# Substitutions in a minibinder against a helix-turn-helix protein

The binder covers a surface where helices and loops of the target meet, with aromatic and aliphatic side chains bordered by charged and polar groups. The target is a helix-turn-helix type 11 domain-containing protein from Gammaproteobacteria, and the binder is a 64-residue helical minibinder.

Target sequence: MTALSKTRSSFYRRLYVAHLIDQGITSIPALVKATGMPRRTAQDTLTALEELHIECRFIAEPGQRHNIGHYAIENWGPIDPQWVGDHAHQLREALDYPPIDSV

Starting binder sequence: VRRMSFYELIELLFRLMKEEGMSSEEAAAEARRRAGNPEIVEMARIYLELFGIRSYYEWRRRAQ

Predicted starting complex, target first:
């Protein structure tokens, strides 16, 4: 295991978070629970996806009062989502996040 | 000074390395001089490491 630079860690985190959203972990509380990252980190990571041209949109639930809804990846831009899915285990380990193995 | 996007930096780094014979580190240094944002230059370098230029060109073709 090699320590990541801050920039590489941030880049990997953006890929991994986008992947989690595609896998159904689609809210900031769910992302925090799944990864253990601080809430601000989850918020900042979602905002930063646009810098890589990953289009991520929040879709509010009709009839809900607060920011109830979910995030969705509408476009992966130049990022190959197949590669990210194939390497998700490696990204998770490099970030030192716990496994998301509920089954 | 014009901001270079992530896409533009991917292409610049590739051109500097392929066409000018620069190492990855040399190309990153030149890109930082032009863009002024070392973080996004480094991310473009990591992109090329992971995906290569072909993935970028395939995306660019789709986005036309």
């Amino acid at each position: 295991m090699t320590a990541l630079s801050k920039t590489r860690s941030s880049f990997y985190r953006r890929l991994y978070v986008a992947h989690l959203i595609d896998q159904g972990i689609t809210s900031i509380p769910a992302l925090v629970k799944a990864t253990g990252m601080p809430r601000r980190t989850a918020q900042d990571t979602l905002t930063a996806l646009e810098e890589l041209h990953i289009e991520c949109r929040f879709i509010a639930e009709p009839g809900q009062r607060h920011n109830i809804g979910h995030y969705a990846i509408e476009n992966w831009g130049p990022i190959d989502p197949q590669w990210v899915g194939d390497h998700a285990h490696q990204l998770r380990e490099a970030l030192d996040y716990p496994p998301i193995d509920s089954v | 000074v014009r901001r270079m996007s992530f896409y533009e930096l991917i292409e610049l780094l590739f051109r500097l390395m392929k066409e000018e014979g620069m190492s990855s580190e040399e190309a990153a240094a030149e890109a930082r001089r032009r863009a002024g944002n070392p973080e996004i230059v480094e991310m473009a370098r990591i992109y090329l490491e992971l995906f290569g230029i072909r993935s970028y060109y395939e995306w660019r073709r789709r986005a036309q």

Binder helix 3 runs along target T7, R8, F11 and R14 and reaches W83 and the loop from G77 to D80. Helix 1 meets target L52, H53 and P78, while helix 4 rests against G77 and P78. All structures and outcomes are computed rather than measured, so real binding may differ. Each mutant is built on, and compared with, the best design so far, called the template.

## 1. E39->A and I46->K

Introduced together, E39->A and I46->K severely compromise predicted affinity. In the template, binder E39 forms a salt bridge with target R14, and binder I46 lies against target R8 and F11. The mutant cannot be placed reliably on the target. Losing the salt bridge and bringing a lysine near an arginine could both be costly, but their effects are not separated. Neither is kept.

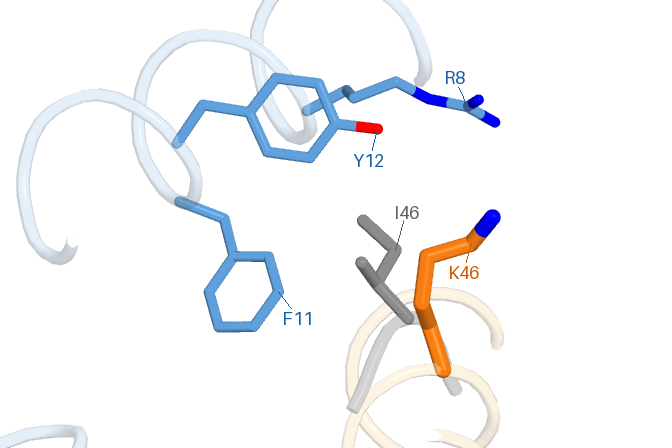
I46->K is shown with target R8, F11 and Y12, with the old side chain gray, the new one orange and target residues blue. The close-ups each come from a single predicted structure, whose polar contacts are dashed; the text goes by what most predictions agree on, which may be fewer bonds.

## 2. Y47->L and E49->D

Once Y47->L and E49->D are in helix 3, affinity is expected to be about unchanged. Binder Y47 hydrogen-bonds to the backbone of target P78 and contacts P78 and I79, whereas leucine lies against F11 and I79. The shorter D49 loses the salt bridge to target R8. New contacts elsewhere, including a hydrogen bond from binder Y56 to the target P78 backbone, may compensate. The template is retained.

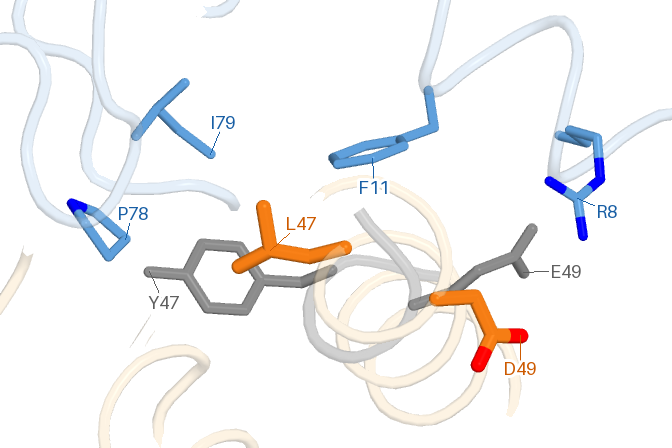
Y47->L and E49->D are shown with target R8, F11, P78 and I79.

## 3. Y7->F and R62->L

The predicted outcome for Y7->F with R62->L, relative to the template, is a wash. In helix 1, F7 keeps the tyrosine's contacts with target H53 and P78, suggesting that the hydroxyl adds little. In helix 4, R62 only grazes target G77, and leucine makes no lasting contact. Neither substitution is carried forward.

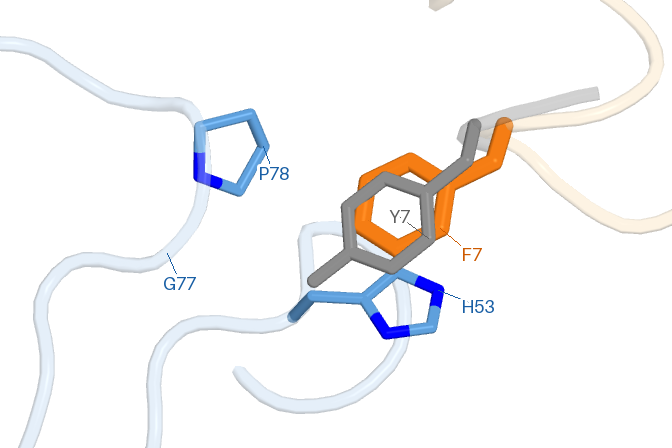
Y7->F is shown with target H53, G77 and P78.

## 4. Y7->N

The Y7->N mutant is predicted to bind more strongly than the template. Asparagine gives up the ring's contact with target P78 but stays against H53 and adds a hydrogen bond to it. A polar interaction with this histidine may be worth more than aromatic bulk. This mutant becomes the template.

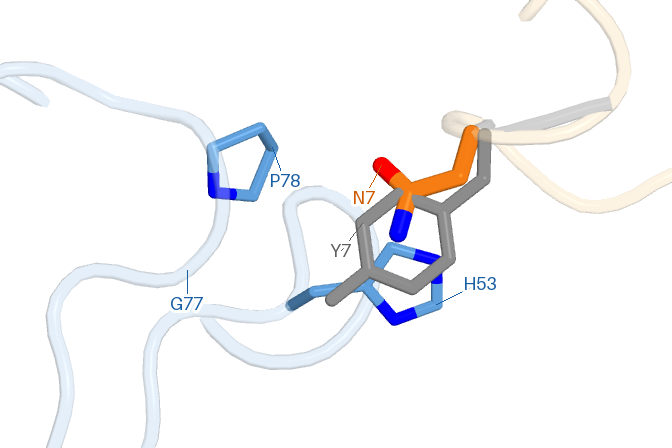
Y7->N is shown with target H53, G77 and P78.

## 5. F6->I

Introduced into helix 1, F6->I lowers the computed affinity. Binder F6 spans target F11, L52, H53 and P78, of which isoleucine reaches only L52. The smaller, branched side chain is still hydrophobic, but apparently cannot bridge this patch as the flat ring does. F6 stays.

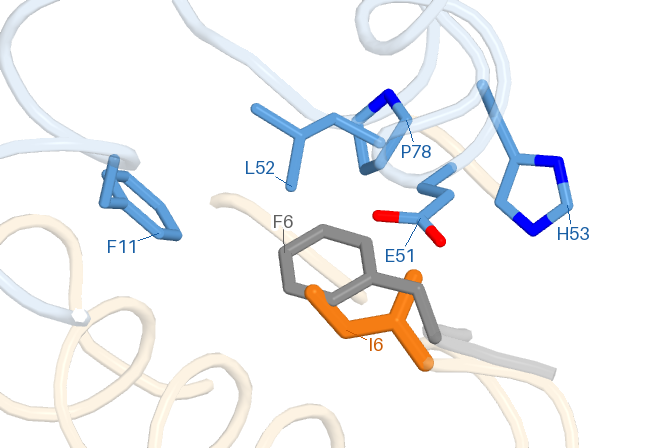
F6->I is shown with target F11, E51, L52, H53 and P78.

## 6. Y47->D

With Y47->D in the sequence, affinity is expected to be far lower. The tyrosine rests on target P78 and I79 and hydrogen-bonds to the P78 backbone, while the mutant has no dependable bound arrangement. Aspartate offers little nonpolar surface, and its charge is probably costly to bury beside a backbone carbonyl. The substitution is dropped.

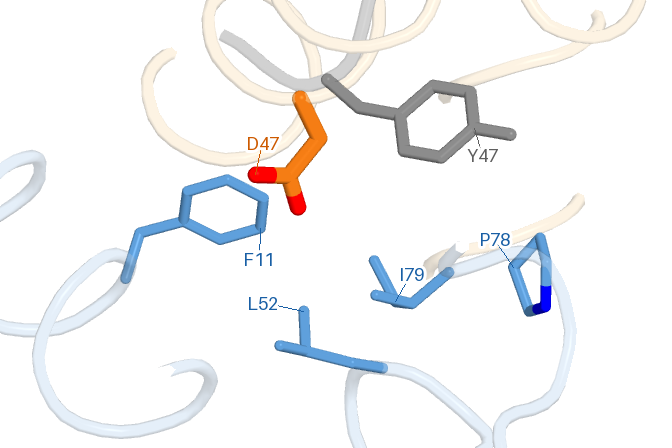
Y47->D, overlaid on the template's pose, is shown with target F11, L52, P78 and I79.

## 7. N7->R and M43->F

Against the template, the modelled outcome for N7->R with M43->F is a gain. Binder position 7 still hydrogen-bonds to target H53, now through its own backbone. In helix 3, F43 keeps the methionine's contacts with target T7, F11, R14 and L52 and adds S10. Binder R62 also gains a hydrogen bond to the target G77 backbone as binder W59 loses one. The new ring may fill its site more fully, although neither substitution can be credited alone. Both enter the template.

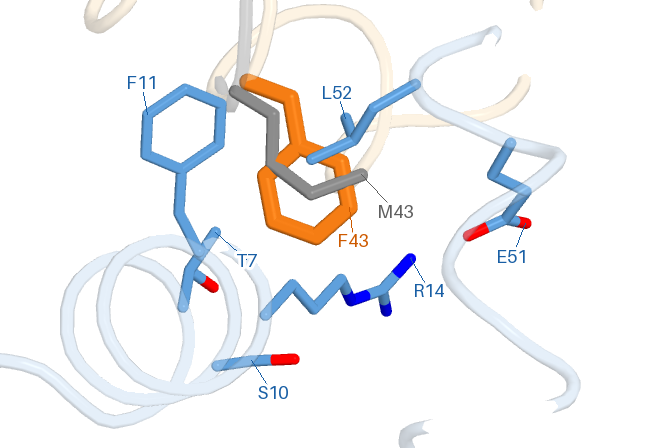
M43->F is shown with target T7, S10, F11, R14, E51 and L52.

## 8. Y47->F and F51->L

The mutant carrying Y47->F and F51->L is predicted to bind much more weakly than the template. Phenylalanine at position 47 lacks the hydroxyl that can bond to the target P78 backbone, and leucine replaces a ring that touches target F11, L15, I79, D80 and W83. No credible complex emerges, and either change could be responsible. Both are discarded.

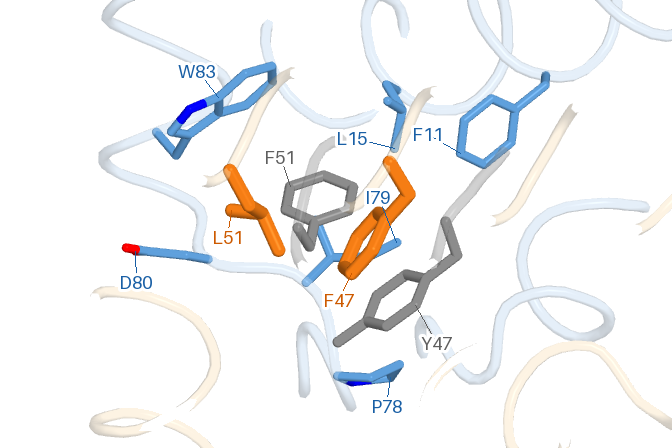
Y47->F and F51->L are shown with target F11, L15, P78, I79, D80 and W83.

## 9. F6->L and I46->P

Placed in the binder, F6->L and I46->P sharply reduce predicted affinity. Leucine removes the ring between target F11, L52, H53 and P78, and proline replaces a side chain lying on target R8 and F11. The mutant's position on the target is uncertain. Proline lacks the amide hydrogen needed within a helix and may distort helix 3, but its effect is not isolated. The template stands.

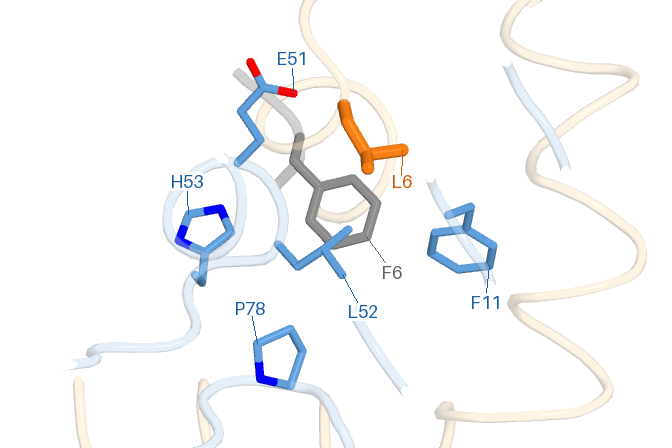
F6->L is shown with target F11, E51, L52, H53 and P78.

## 10. L50->V and F51->N

Once L50->V and F51->N are present, computed affinity is far lower. In the template, these helix 3 neighbors together cover target F11, L15, I79 and W83. The mutant finds no well-defined binding mode, plausibly because a shorter valine and a polar asparagine cover this hydrophobic patch poorly. Neither is retained.

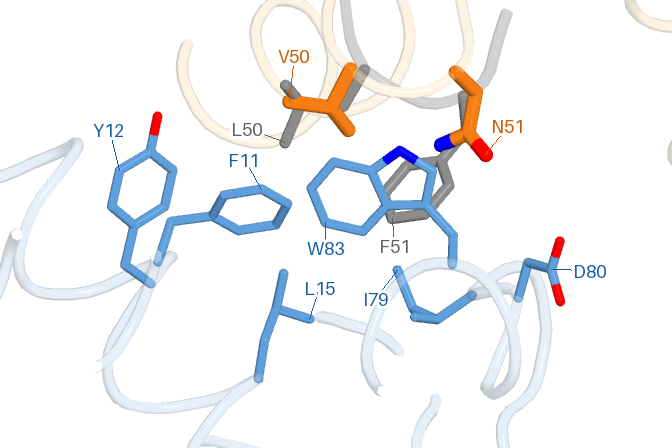
L50->V and F51->N are shown with target F11, Y12, L15, I79, D80 and W83.

## 11. A28->L and L50->A

The predicted result of A28->L with L50->A is a large loss against the template. Binder L50 touches target F11 and W83, and alanine keeps only W83. Position 28, in helix 2, has no persistent target contact before or after. Reduced packing at position 50 may contribute, as may strain from a bulkier residue 28 within the binder. Both substitutions are set aside.

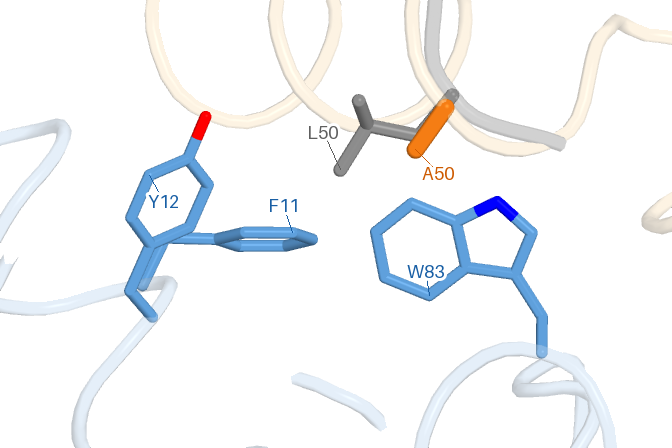
L50->A is shown with target F11, Y12 and W83.

## 12. R32->E

The R32->E mutant is expected to bind on par with the template. Neither side chain at this helix 2 position steadily engages the target, which probably explains why the charge reversal is tolerated. Binder R62 loses its hydrogen bond to target G77 without evident cost. The template keeps R32.

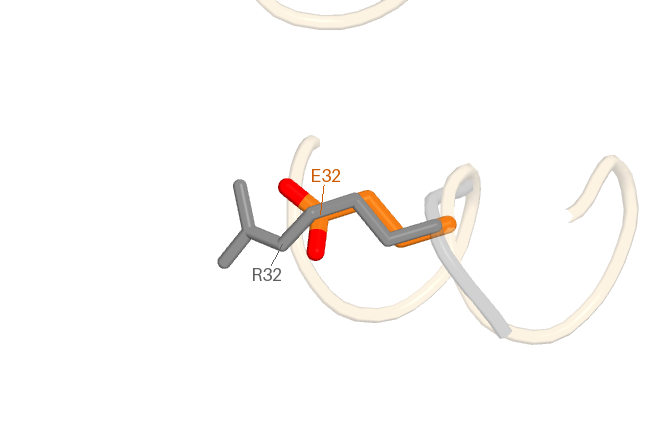
R32->E is shown, with no target residue near enough to draw.

## 13. F51->A

Introduced alone, F51->A weakens modelled affinity. The ring contacts target F11, L15, I79, D80 and W83, whereas alanine touches only W83. Binder Y47 also loses its hydrogen bond and packing with target P78, suggesting that F51 both fills the hydrophobic patch and helps seat its neighbor. F51 is kept.

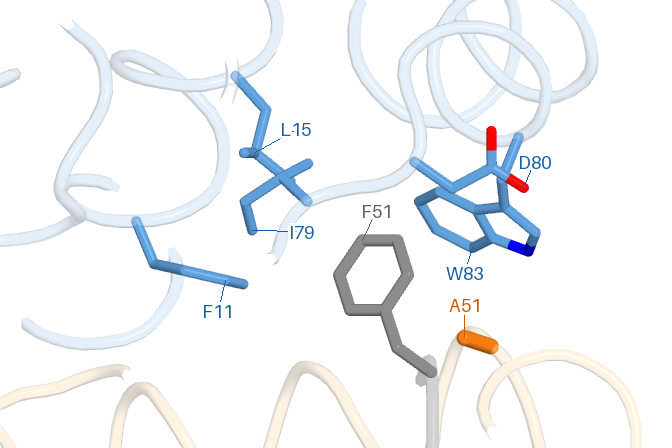
F51->A is shown with target F11, L15, I79, D80 and W83.

## 14. I40->M and S55->T

With I40->M and S55->T in the sequence, predicted affinity is higher. In helix 3, M40 lies against target E51 just as isoleucine does. In helix 4, S55 brushes target P78, and threonine brushes D80 as well. The hydrogen bond to the target G77 backbone passes from binder R62 back to W59. These small shifts do not clearly explain the gain. Both substitutions join the template.

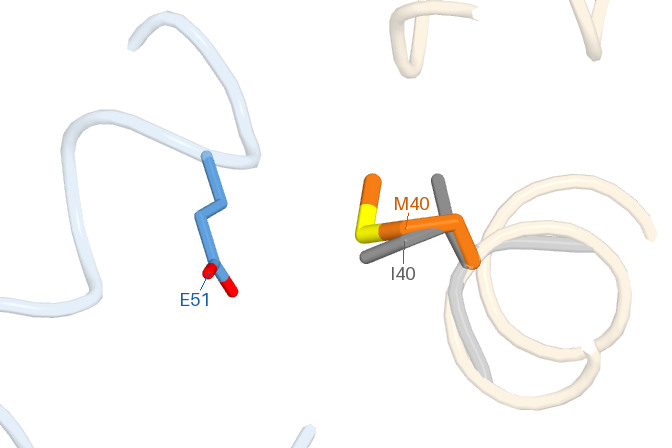
I40->M is shown with target E51.

## 15. E49->Y

Compared with the template, the computed outcome for E49->Y is neither a clear gain nor a clear loss. Binder E49 forms a salt bridge with target R8, while tyrosine makes no stable target contact. The ion pair seems to contribute little, as is common where water competes for the charges. E49 remains.

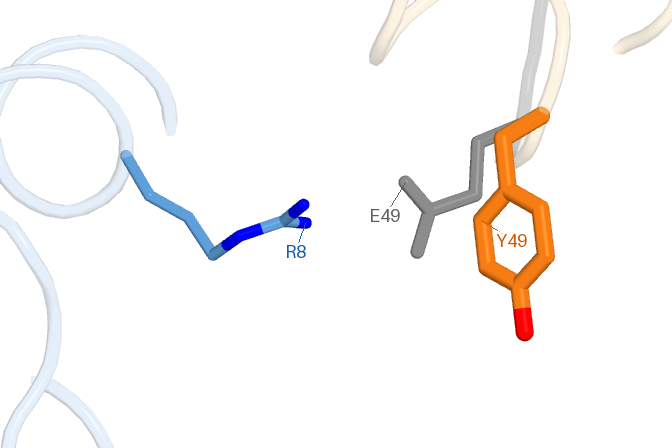
E49->Y is shown with target R8.

## 16. Y47->L

The Y47->L mutant is predicted to bind more weakly than the template. Leucine still touches target P78 but loses the backbone hydrogen bond and the I79 contact, and binder F6 and L50 both part from target F11. Mutant 2 tolerates this substitution alongside E49->D on an earlier template, perhaps because binder Y56 supplies a replacement hydrogen bond there that is not gained here. Y47 stays.

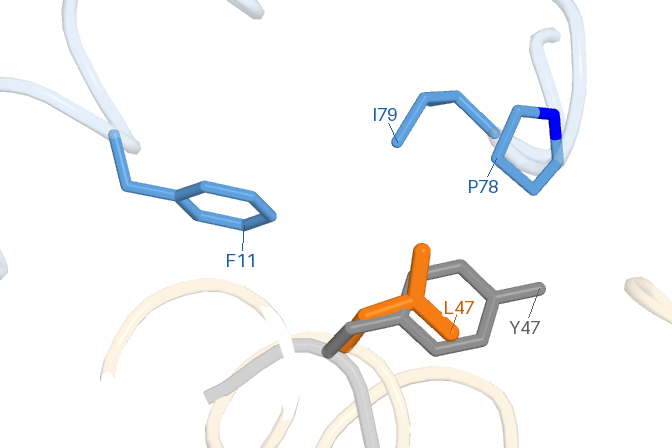
Y47->L is shown with target F11, P78 and I79.

## The final design and the target's preferences

The best design is mutant 14, which carries Y7->R, I40->M, M43->F and S55->T relative to the starting binder and is predicted to bind far more strongly.

Final binder sequence: VRRMSFRELIELLFRLMKEEGMSSEEAAAEARRRAGNPEMVEFARIYLELFGIRTYYEWRRRAQ

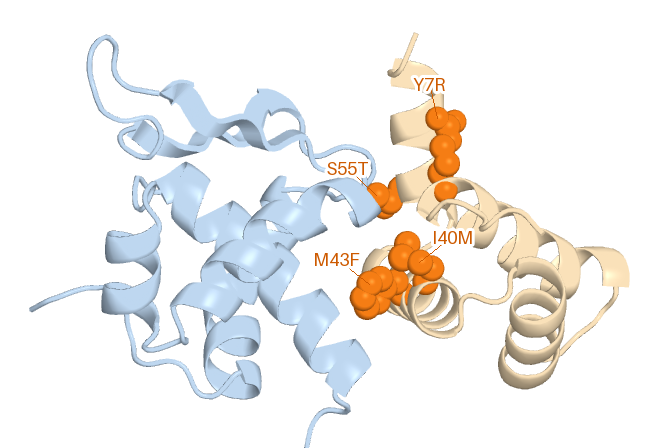
The final complex is shown with the target pale blue, the binder pale orange and side chains that differ from the start as orange spheres.

The predictions favor large hydrophobic side chains over target F11, L52, P78, I79 and W83. Single substitutions give the clearest support to aromatic rings at binder positions 6 and 51, and to tyrosine at 47, which combines packing with a hydrogen bond to the target backbone. Binder F43, L50, M40 and T55 are supported only by paired substitutions. At binder position 7, the favored designs carry asparagine or arginine and hydrogen-bond to target H53.

Binder positions 32 and 49 appear tolerant of the changes tried. The predictions disfavor smaller side chains at positions 6 and 51 and, especially, aspartate at 47. With less certainty about the individual cause, they also argue against shortening L50 or placing lysine or proline at position 46.